Q: The target is a resolvase/invertase-type recombinase catalytic domain-containing protein from Kribbella, possibly a single domain of it: MTDYTRPLLLGYARRDLYLSDQHVARLKAELTKFAAVEGFAMGSTYVEHRESAPAAFNAMVDSIHRYELTAVVIPDWRHLALIGDPERIKQEFERVTGARFMLYDPGP

The starting design is a 77-residue minibinder: PSEAVEEIVEFIRRNPVYTLAFLKEKLKDYSDEEKVRIAKEVIRKYGQEFPMSAVFQLNLFLAMNGAGDYTFKPKRR

In silico complex, binder last:
Amino acid sequence: MTDYTRPLLLGYARRDLYLSDQHVARLKAELTKFAAVEGFAMGSTYVEHRESAPAAFNAMVDSIHRYELTAVVIPDWRHLALIGDPERIKQEFERVTGARFMLYDPGP
Amino acid sequence: PSEAVEEIVEFIRRNPVYTLAFLKEKLKDYSDEEKVRIAKEVIRKYGQEFPMSAVFQLNLFLAMNGAGDYTFKPKRR
């Protein structure tokens, strides 16, 4: 099966919410499975190392715009607690880019 | 353009990652109405030259200060 006809899904996660690089690698594998189930081809997962100046988030936003992508998967909303309130960051990302966040682990 | 607008534009050109943090600090003593007026001038006049992540941060700043119904979307190249 080729997946070049499937839309590309990007991922985003904060490194500091995981105990080790091995936990992050396991997350990336799970996000690839998630993408397939949701009808996407999995692209890059952006991993943030400095939430107060989130270069990875910025790079992800620029990639969404440049390649006209429609979605980004995050593990849960805690990962958007960056330079502002997660709900406002979600709202403005979706308004400005036209893309949406999807949750791997949506919680309660 | 006002002195604040010029300083903000120069900062964004050099440090786009810190756009929101700079806006918050630079304009912290301004009223919400003044913050919105200044940020709108920056994004209307200069937004096309900025990376999308800086445009996102400017739009976020506007929404945080009561202008959530305003959106600037630069044209793709």

Where do they meet?

A: At a mostly helical site that includes target Phe57, Val61, Asp62 and His65 along one stretch and Arg88, Glu92, Phe93, Arg95 and Val96 along another. The binder presents helix 4 and several loop residues. All structures and binding effects here, however plausible, are computed rather than measured.

Q: Consider the binder changes Glu6Arg and Tyr70Phe. Do they raise, lower or preserve predicted binding?

A: They raise it, and this mutant becomes the current lead. Position 6, in helix 1, makes no lasting target contact either way. In a loop, binder Tyr70 hydrogen-bonds through its backbone to target Arg95, which Phe70 only grazes. These contacts don't explain the gain.

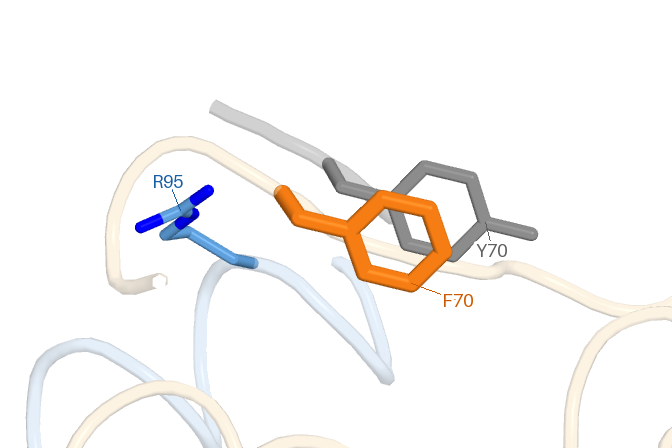
Tyr70Phe beside target Arg95, with the old side chain gray, the new one orange and target residues blue. Here and below, any dashes link polar atoms that lie close in one sampled model; the text follows the consensus of the predictions, so the two can differ.

Q: Does Asn59Asp give better predicted affinity than the current lead has?

A: No, about equal, so it isn't kept. This helix 4 position still rests against target Val96 and adds a salt bridge to Arg95. The cost of stripping water from the charges may offset their attraction.

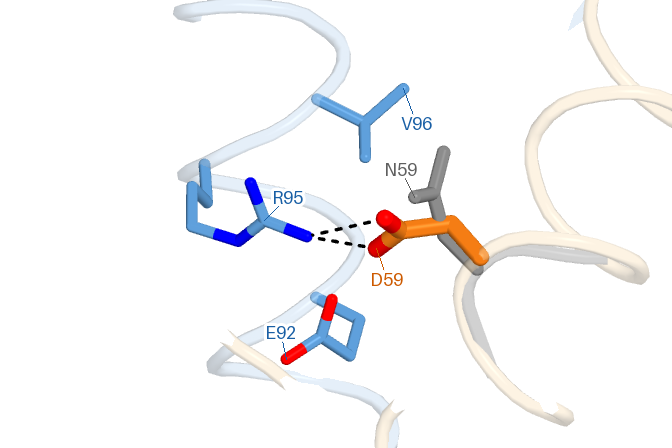
Asn59Asp with target Glu92, Arg95 and Val96.

Q: Does the Phe56Glu, Phe70Tyr mutant show enhanced computed affinity?

A: No, greatly diminished, and it has no reliable placement. In helix 4, binder Phe56 lies against target Phe57, Glu92 and Phe93, an aromatic and acidic setting that probably disfavors glutamate. The accompanying loop change restores the starting tyrosine.

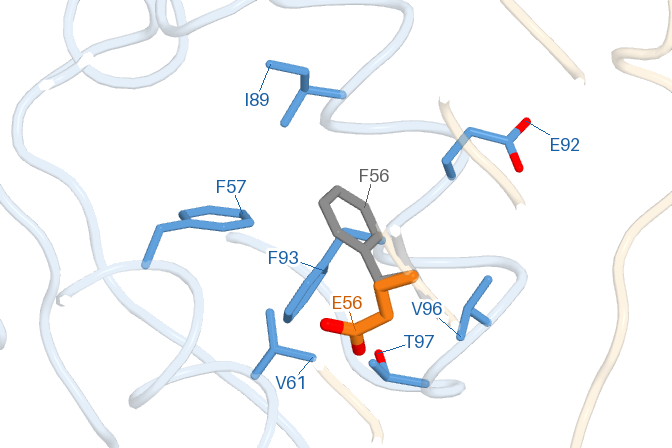
Phe56Glu laid onto the earlier pose, near target Phe57, Glu92 and Phe93.

Q: Is the Leu20Thr, Ser53Asp mutant predicted to be the better binder?

A: No, far worse, with its pose uncertain. Binder Leu20, in helix 2, contacts target Ile83. Binder Ser53, in helix 4, nestles against target Asn58 and Val61 and hydrogen-bonds to Asp62. Aspartate could repel that acid, while threonine offers less nonpolar reach than leucine.

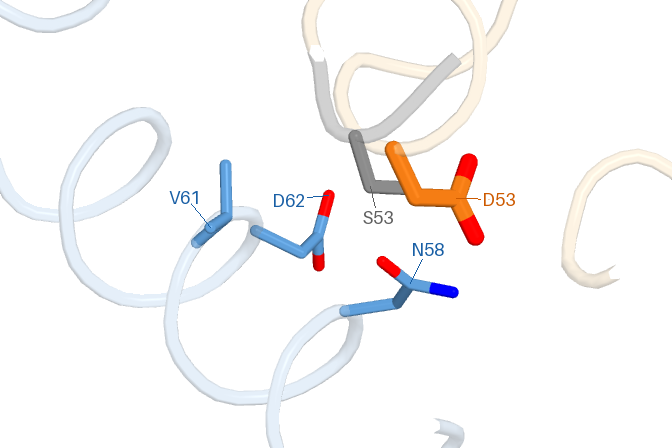
Ser53Asp with target Asn58, Val61 and Asp62.

Q: Take Ser53Thr with Arg76Met. Does predicted binding rise, fall or hold?

A: It falls sharply, and no dependable pose emerges. Threonine keeps a hydroxyl, but its methyl may crowd the site. Loop residue Arg76 of the binder touches target Glu68 and hydrogen-bonds to the His65 backbone, a bond methionine's side chain cannot donate. Either change could be responsible.

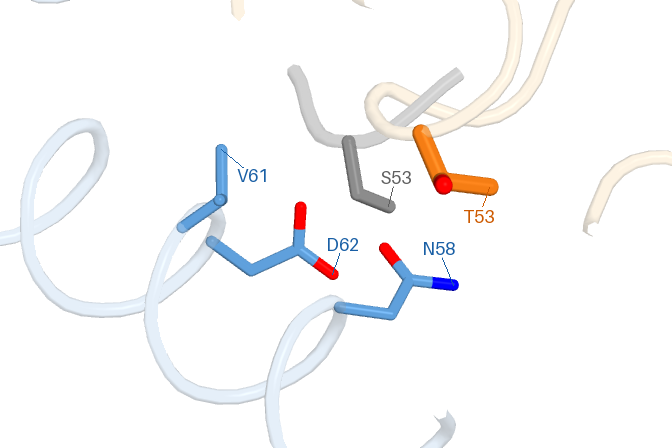
Ser53Thr with target Asn58, Val61 and Asp62.

Q: Do Ser53Leu and Met64Gly give better modelled affinity?

A: No, poorer. Binder Leu53 meets target Pro54, Phe57 and Asn58 but gives up serine's bonds to Asp62. Glycine removes position 64's light contact with target Ile83 and Arg88, and may also loosen helix 4.

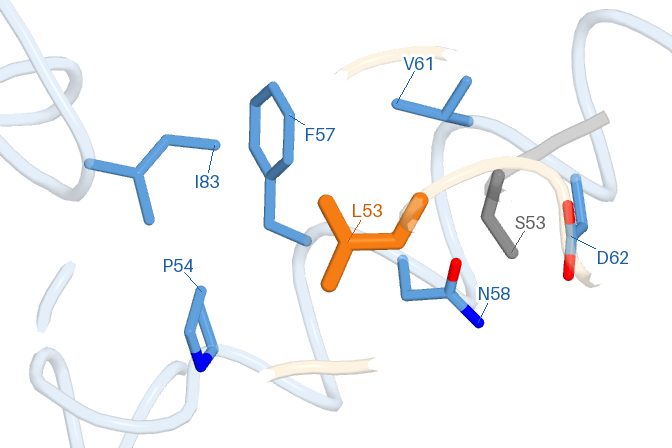
Ser53Leu with target Pro54, Phe57, Asn58 and Asp62.

Q: Does the Ala39Val, Met64Glu mutant show enhanced predicted affinity?

A: Yes, enhanced, and both changes join the current lead. Binder Glu64 settles against target Arg88, plausibly helped by their opposite charges, although binder Leu20 and Leu60 lose contact with target Ile83. Position 39, in helix 3, stays off the interface, but an indirect contribution remains possible.

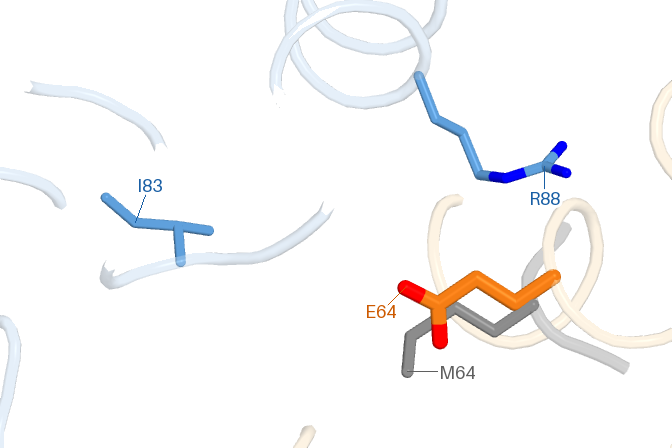
Met64Glu with target Ile83 and Arg88.

Q: Is the Asn59Gln mutant predicted to bind better?

A: No, comparably, so asparagine stays. Glutamine retains the contact with target Val96 and hydrogen-bonds to Arg95, while binder Gln57 loses its bond to target Asn58. Again, an added polar link here brings no clear benefit.

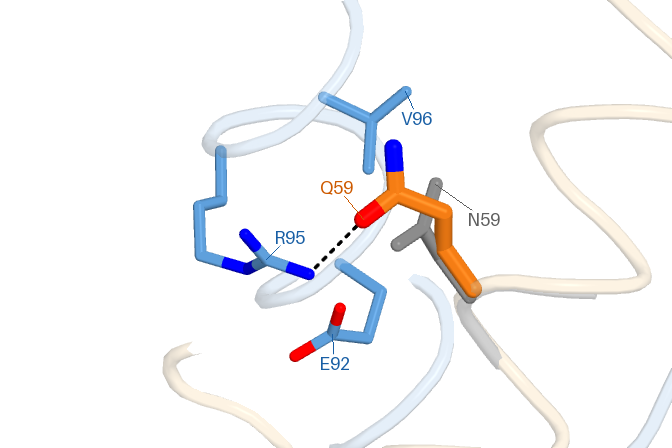
Asn59Gln with target Glu92, Arg95 and Val96.

Q: Consider Met52Lys with Lys73Pro. What happens to expected binding?

A: It drops steeply, leaving no trustworthy pose. Binder Met52, in helix 4, lies against target Val61, His65 and Val96, where lysine might bury a charge. In the loop, proline removes a side chain that touches target Val96 and bonds to the Arg95 backbone. Their separate effects are unknown.

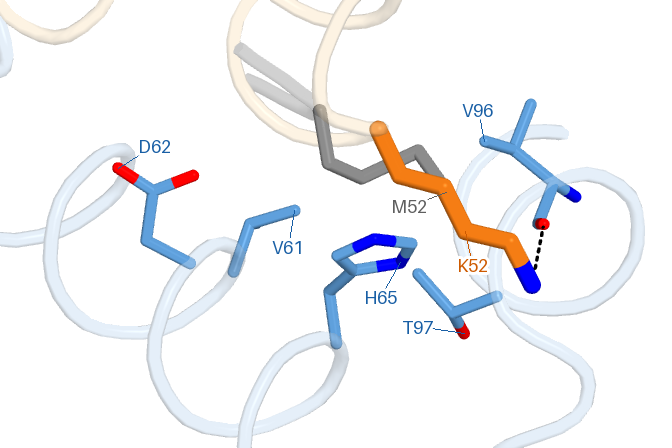
Met52Lys with target Val61, His65 and Val96.

Q: Does Asn59Leu give better predicted affinity than the current lead has?

A: Yes, far better, and it is carried forward. Like asparagine, leucine contacts target Val96, but its nonpolar side chain probably suits valine better than any of the polar alternatives so far. Elsewhere, binder Tyr18, Leu20 and Lys73 gain contacts with target Arg50, Ile83 and His65 respectively, while some hydrogen bonds to target Asn58 disappear.

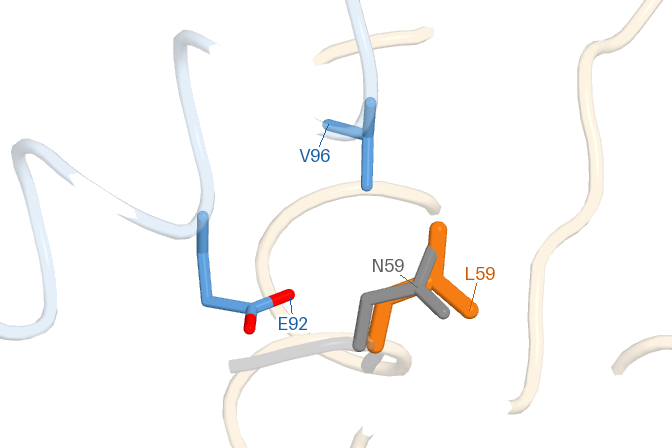
Asn59Leu with target Glu92 and Val96.

Q: Does the Asp69Asn, Arg76Gly mutant show enhanced modelled affinity?

A: No, much diminished. Loop position 69 skims target Arg95 before and after. Binder Arg76 lies along target His65 and Arg66 and forms a salt bridge with Glu68, whereas glycine holds none of them. Binder Met52 also loses target Val61 and Val96, suggesting that the disturbance spreads beyond the loop.

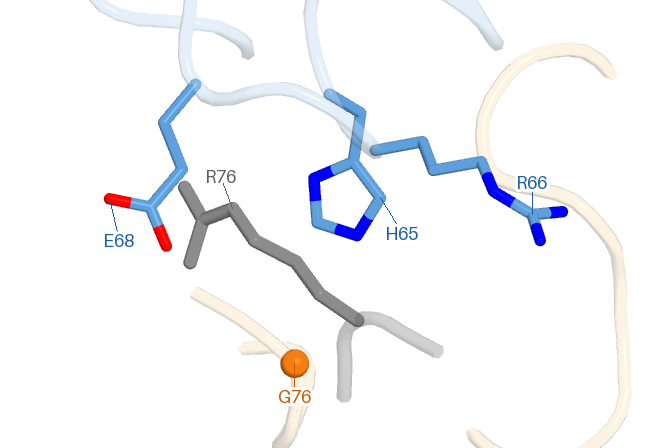
Arg76Gly with target His65, Arg66 and Glu68.

Q: Is the Lys24Glu, Phe56Leu mutant predicted to be the better binder?

A: No, far worse. Binder Leu56 keeps target Phe57 and Glu92 but misses Phe93, perhaps for lack of the broad ring. In helix 2, position 24 reverses charge and loses its faint contact with target Ile83, which may also matter.

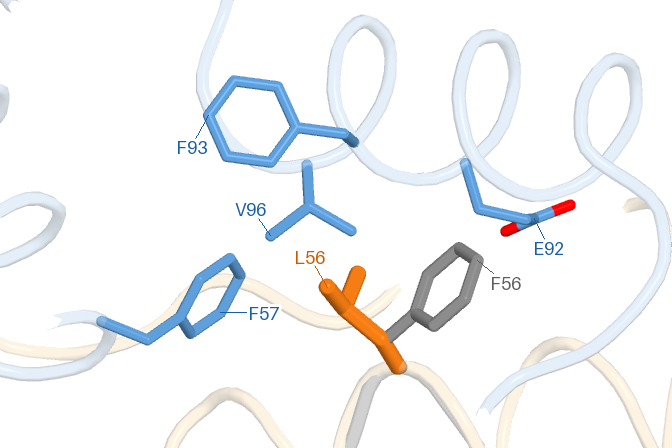
Phe56Leu near target Phe57, Glu92 and Phe93, with the old binder laid onto the new pose.

Q: Take Pro51Lys with Pro74Ser. Do they raise, lower or preserve computed binding?

A: They lower it. Binder Lys51 makes fuller contact with target Asp62 than proline does, and binder Ser74 hydrogen-bonds to target His65 but loses proline's packing there. Binder Met52 again parts from target Val61 and Val96. One or both prolines may help hold their loops in shape.

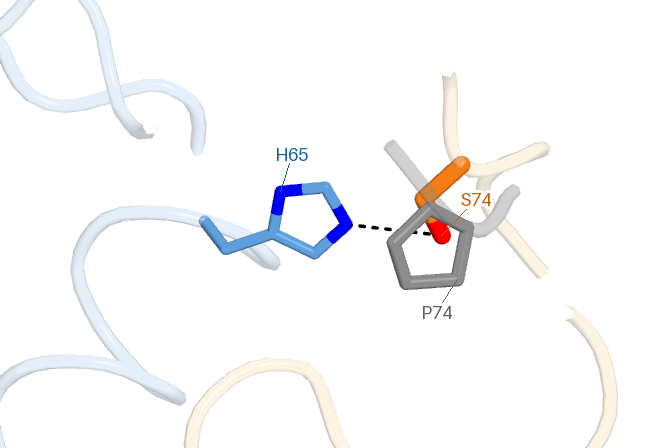
Pro74Ser with target His65.

Q: Does Arg76Thr give better predicted affinity?

A: No, about equal, so arginine remains. Threonine still rests on target His65 and Arg66, without the hydrogen bond to the His65 backbone or the salt bridge to Glu68. Those polar links therefore look dispensable when the packing survives.

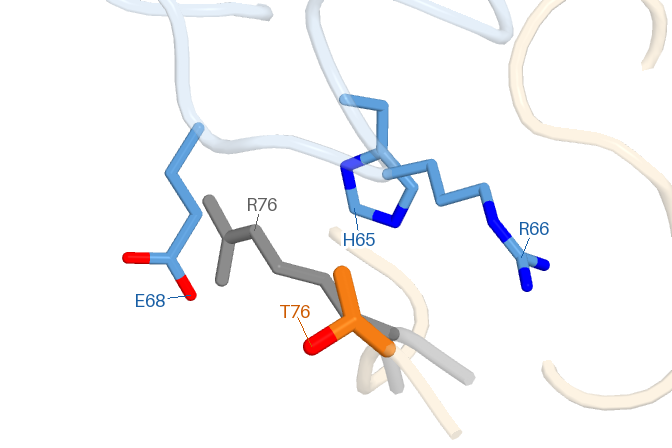
Arg76Thr with target His65, Arg66 and Glu68.

Q: Does the Lys73Met mutant show enhanced computed affinity?

A: No, comparable, and the current lead stands. Both side chains lean on target His65, suggesting that this loop position uses lysine's hydrocarbon stem more than its charge.

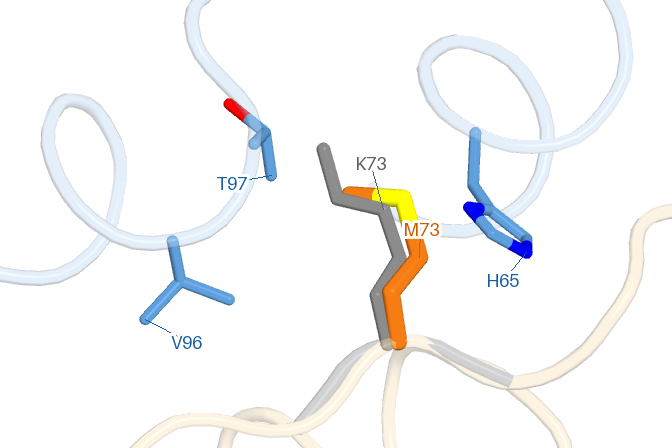
Lys73Met with target His65, Val96 and Thr97.

Q: Is the Ala63Tyr, Asp69Trp mutant predicted to bind better?

A: No, far worse, and its placement is unresolved. Binder Ala63, in helix 4, sits against target Glu92 and bonds through its backbone to Arg88, so tyrosine may not fit. Tryptophan also adds bulk where aspartate only brushes target Arg95.

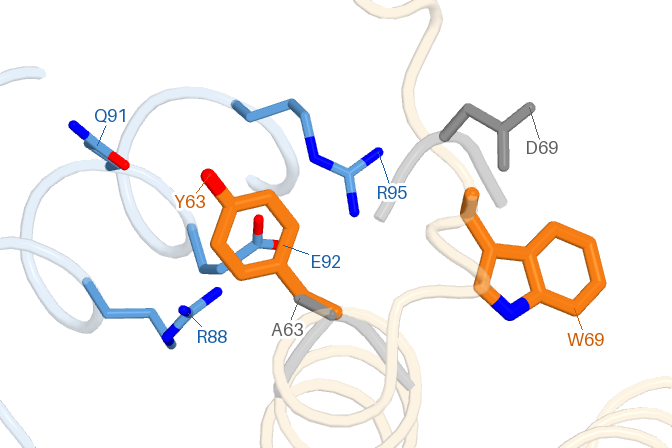
Ala63Tyr and Asp69Trp laid onto the earlier pose, near target Arg88, Glu92 and Arg95.

Q: Consider Tyr18Ile with Leu20Met. Does predicted binding rise, fall or hold?

A: It falls a long way. The binder's loop residue Tyr18 hydrogen-bonds to target Arg50 and covers Ala53, whereas isoleucine merely grazes target Asn58. Methionine at position 20 keeps only slight contact with target Ile83. Both losses could contribute.

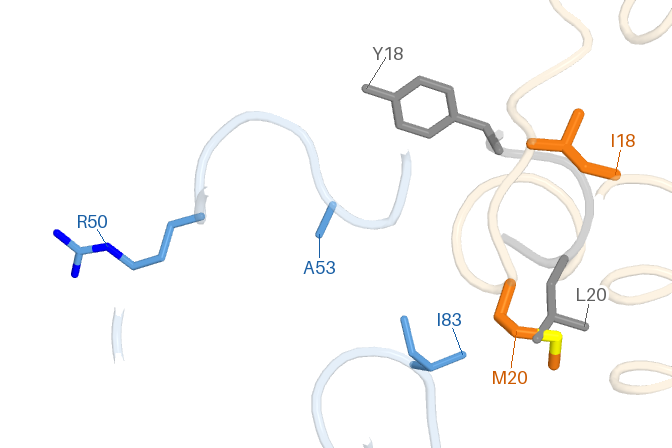
Tyr18Ile and Leu20Met with target Arg50, Ala53 and Ile83.

Q: Do Gln57Met and Thr71Ile give better expected affinity?

A: No, much poorer, with no convincing bound arrangement. Binder Gln57, in helix 4, only skims target Asn58 and Ile83, as the loop's Thr71 does target Arg95 and Val96. Both changes remove polar groups, but such light contacts don't explain so large a drop.

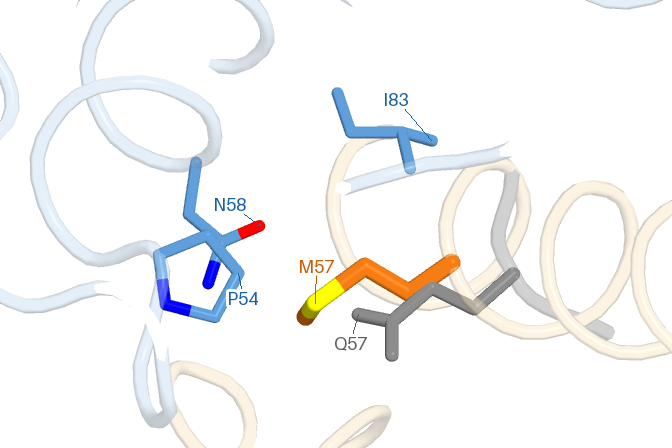
Gln57Met with target Pro54, Asn58 and Ile83.

Q: Does the Met52Ile, Phe56Met mutant show enhanced predicted affinity?

A: No, greatly diminished. Both positions keep their partners and add others: target Asp62 for position 52, and target Val61, Ile89 and Val96 for position 56. However, binder Leu59 loses target Val96, and binder Ala63 loses target Glu92. A branched isoleucine or a flexible methionine may touch more residues yet fit less well.

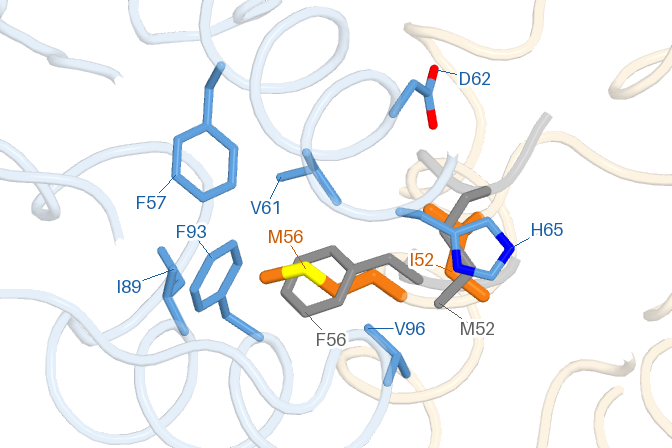
Met52Ile and Phe56Met with target Phe57, Val61, His65, Phe93 and Val96.

Q: Which design comes out best overall?

A: The one carrying Glu6Arg, Ala39Val, Asn59Leu, Met64Glu and Tyr70Phe, which has a confidently modelled interface and is predicted to bind far better than the start: PSEAVREIVEFIRRNPVYTLAFLKEKLKDYSDEEKVRIVKEVIRKYGQEFPMSAVFQLLLFLAENGAGDFTFKPKRR

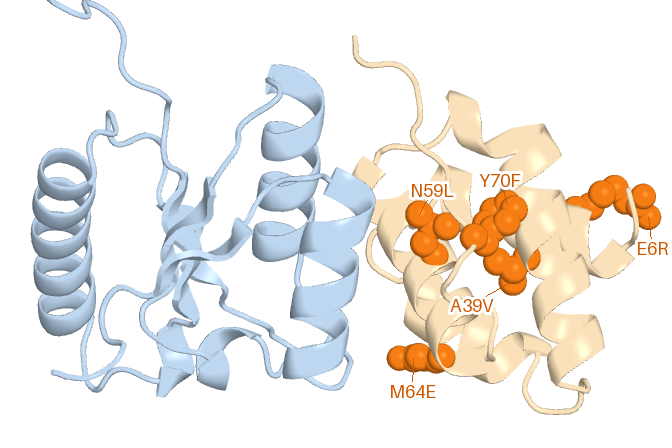
The final complex, with the target pale blue, the binder pale orange and side chains that differ from the start as orange spheres.

Q: What does this target want from a binder?

A: The predictions favor a largely nonpolar face on helix 4: binder Met52 against target Val61 and His65, binder Phe56 against target Phe57 and Phe93, and binder Leu59 against target Val96. That leucine is the only gain traced to a single change. They also favor small residues at binder positions 53 and 63, with serine bonding to target Asp62 and alanine beside target Glu92, and possibly glutamate at 64 facing target Arg88.

Around the helix, binder Tyr18, Leu20, Pro51 and Pro74 look worth keeping. Positions 73 and 76 tolerate uncharged replacements that still reach target His65. The predictions discourage charge at 52 or 56, other nonpolar shapes there, extra bulk at 53 or 63, and glycine at 76, though each of these warnings rests on paired changes.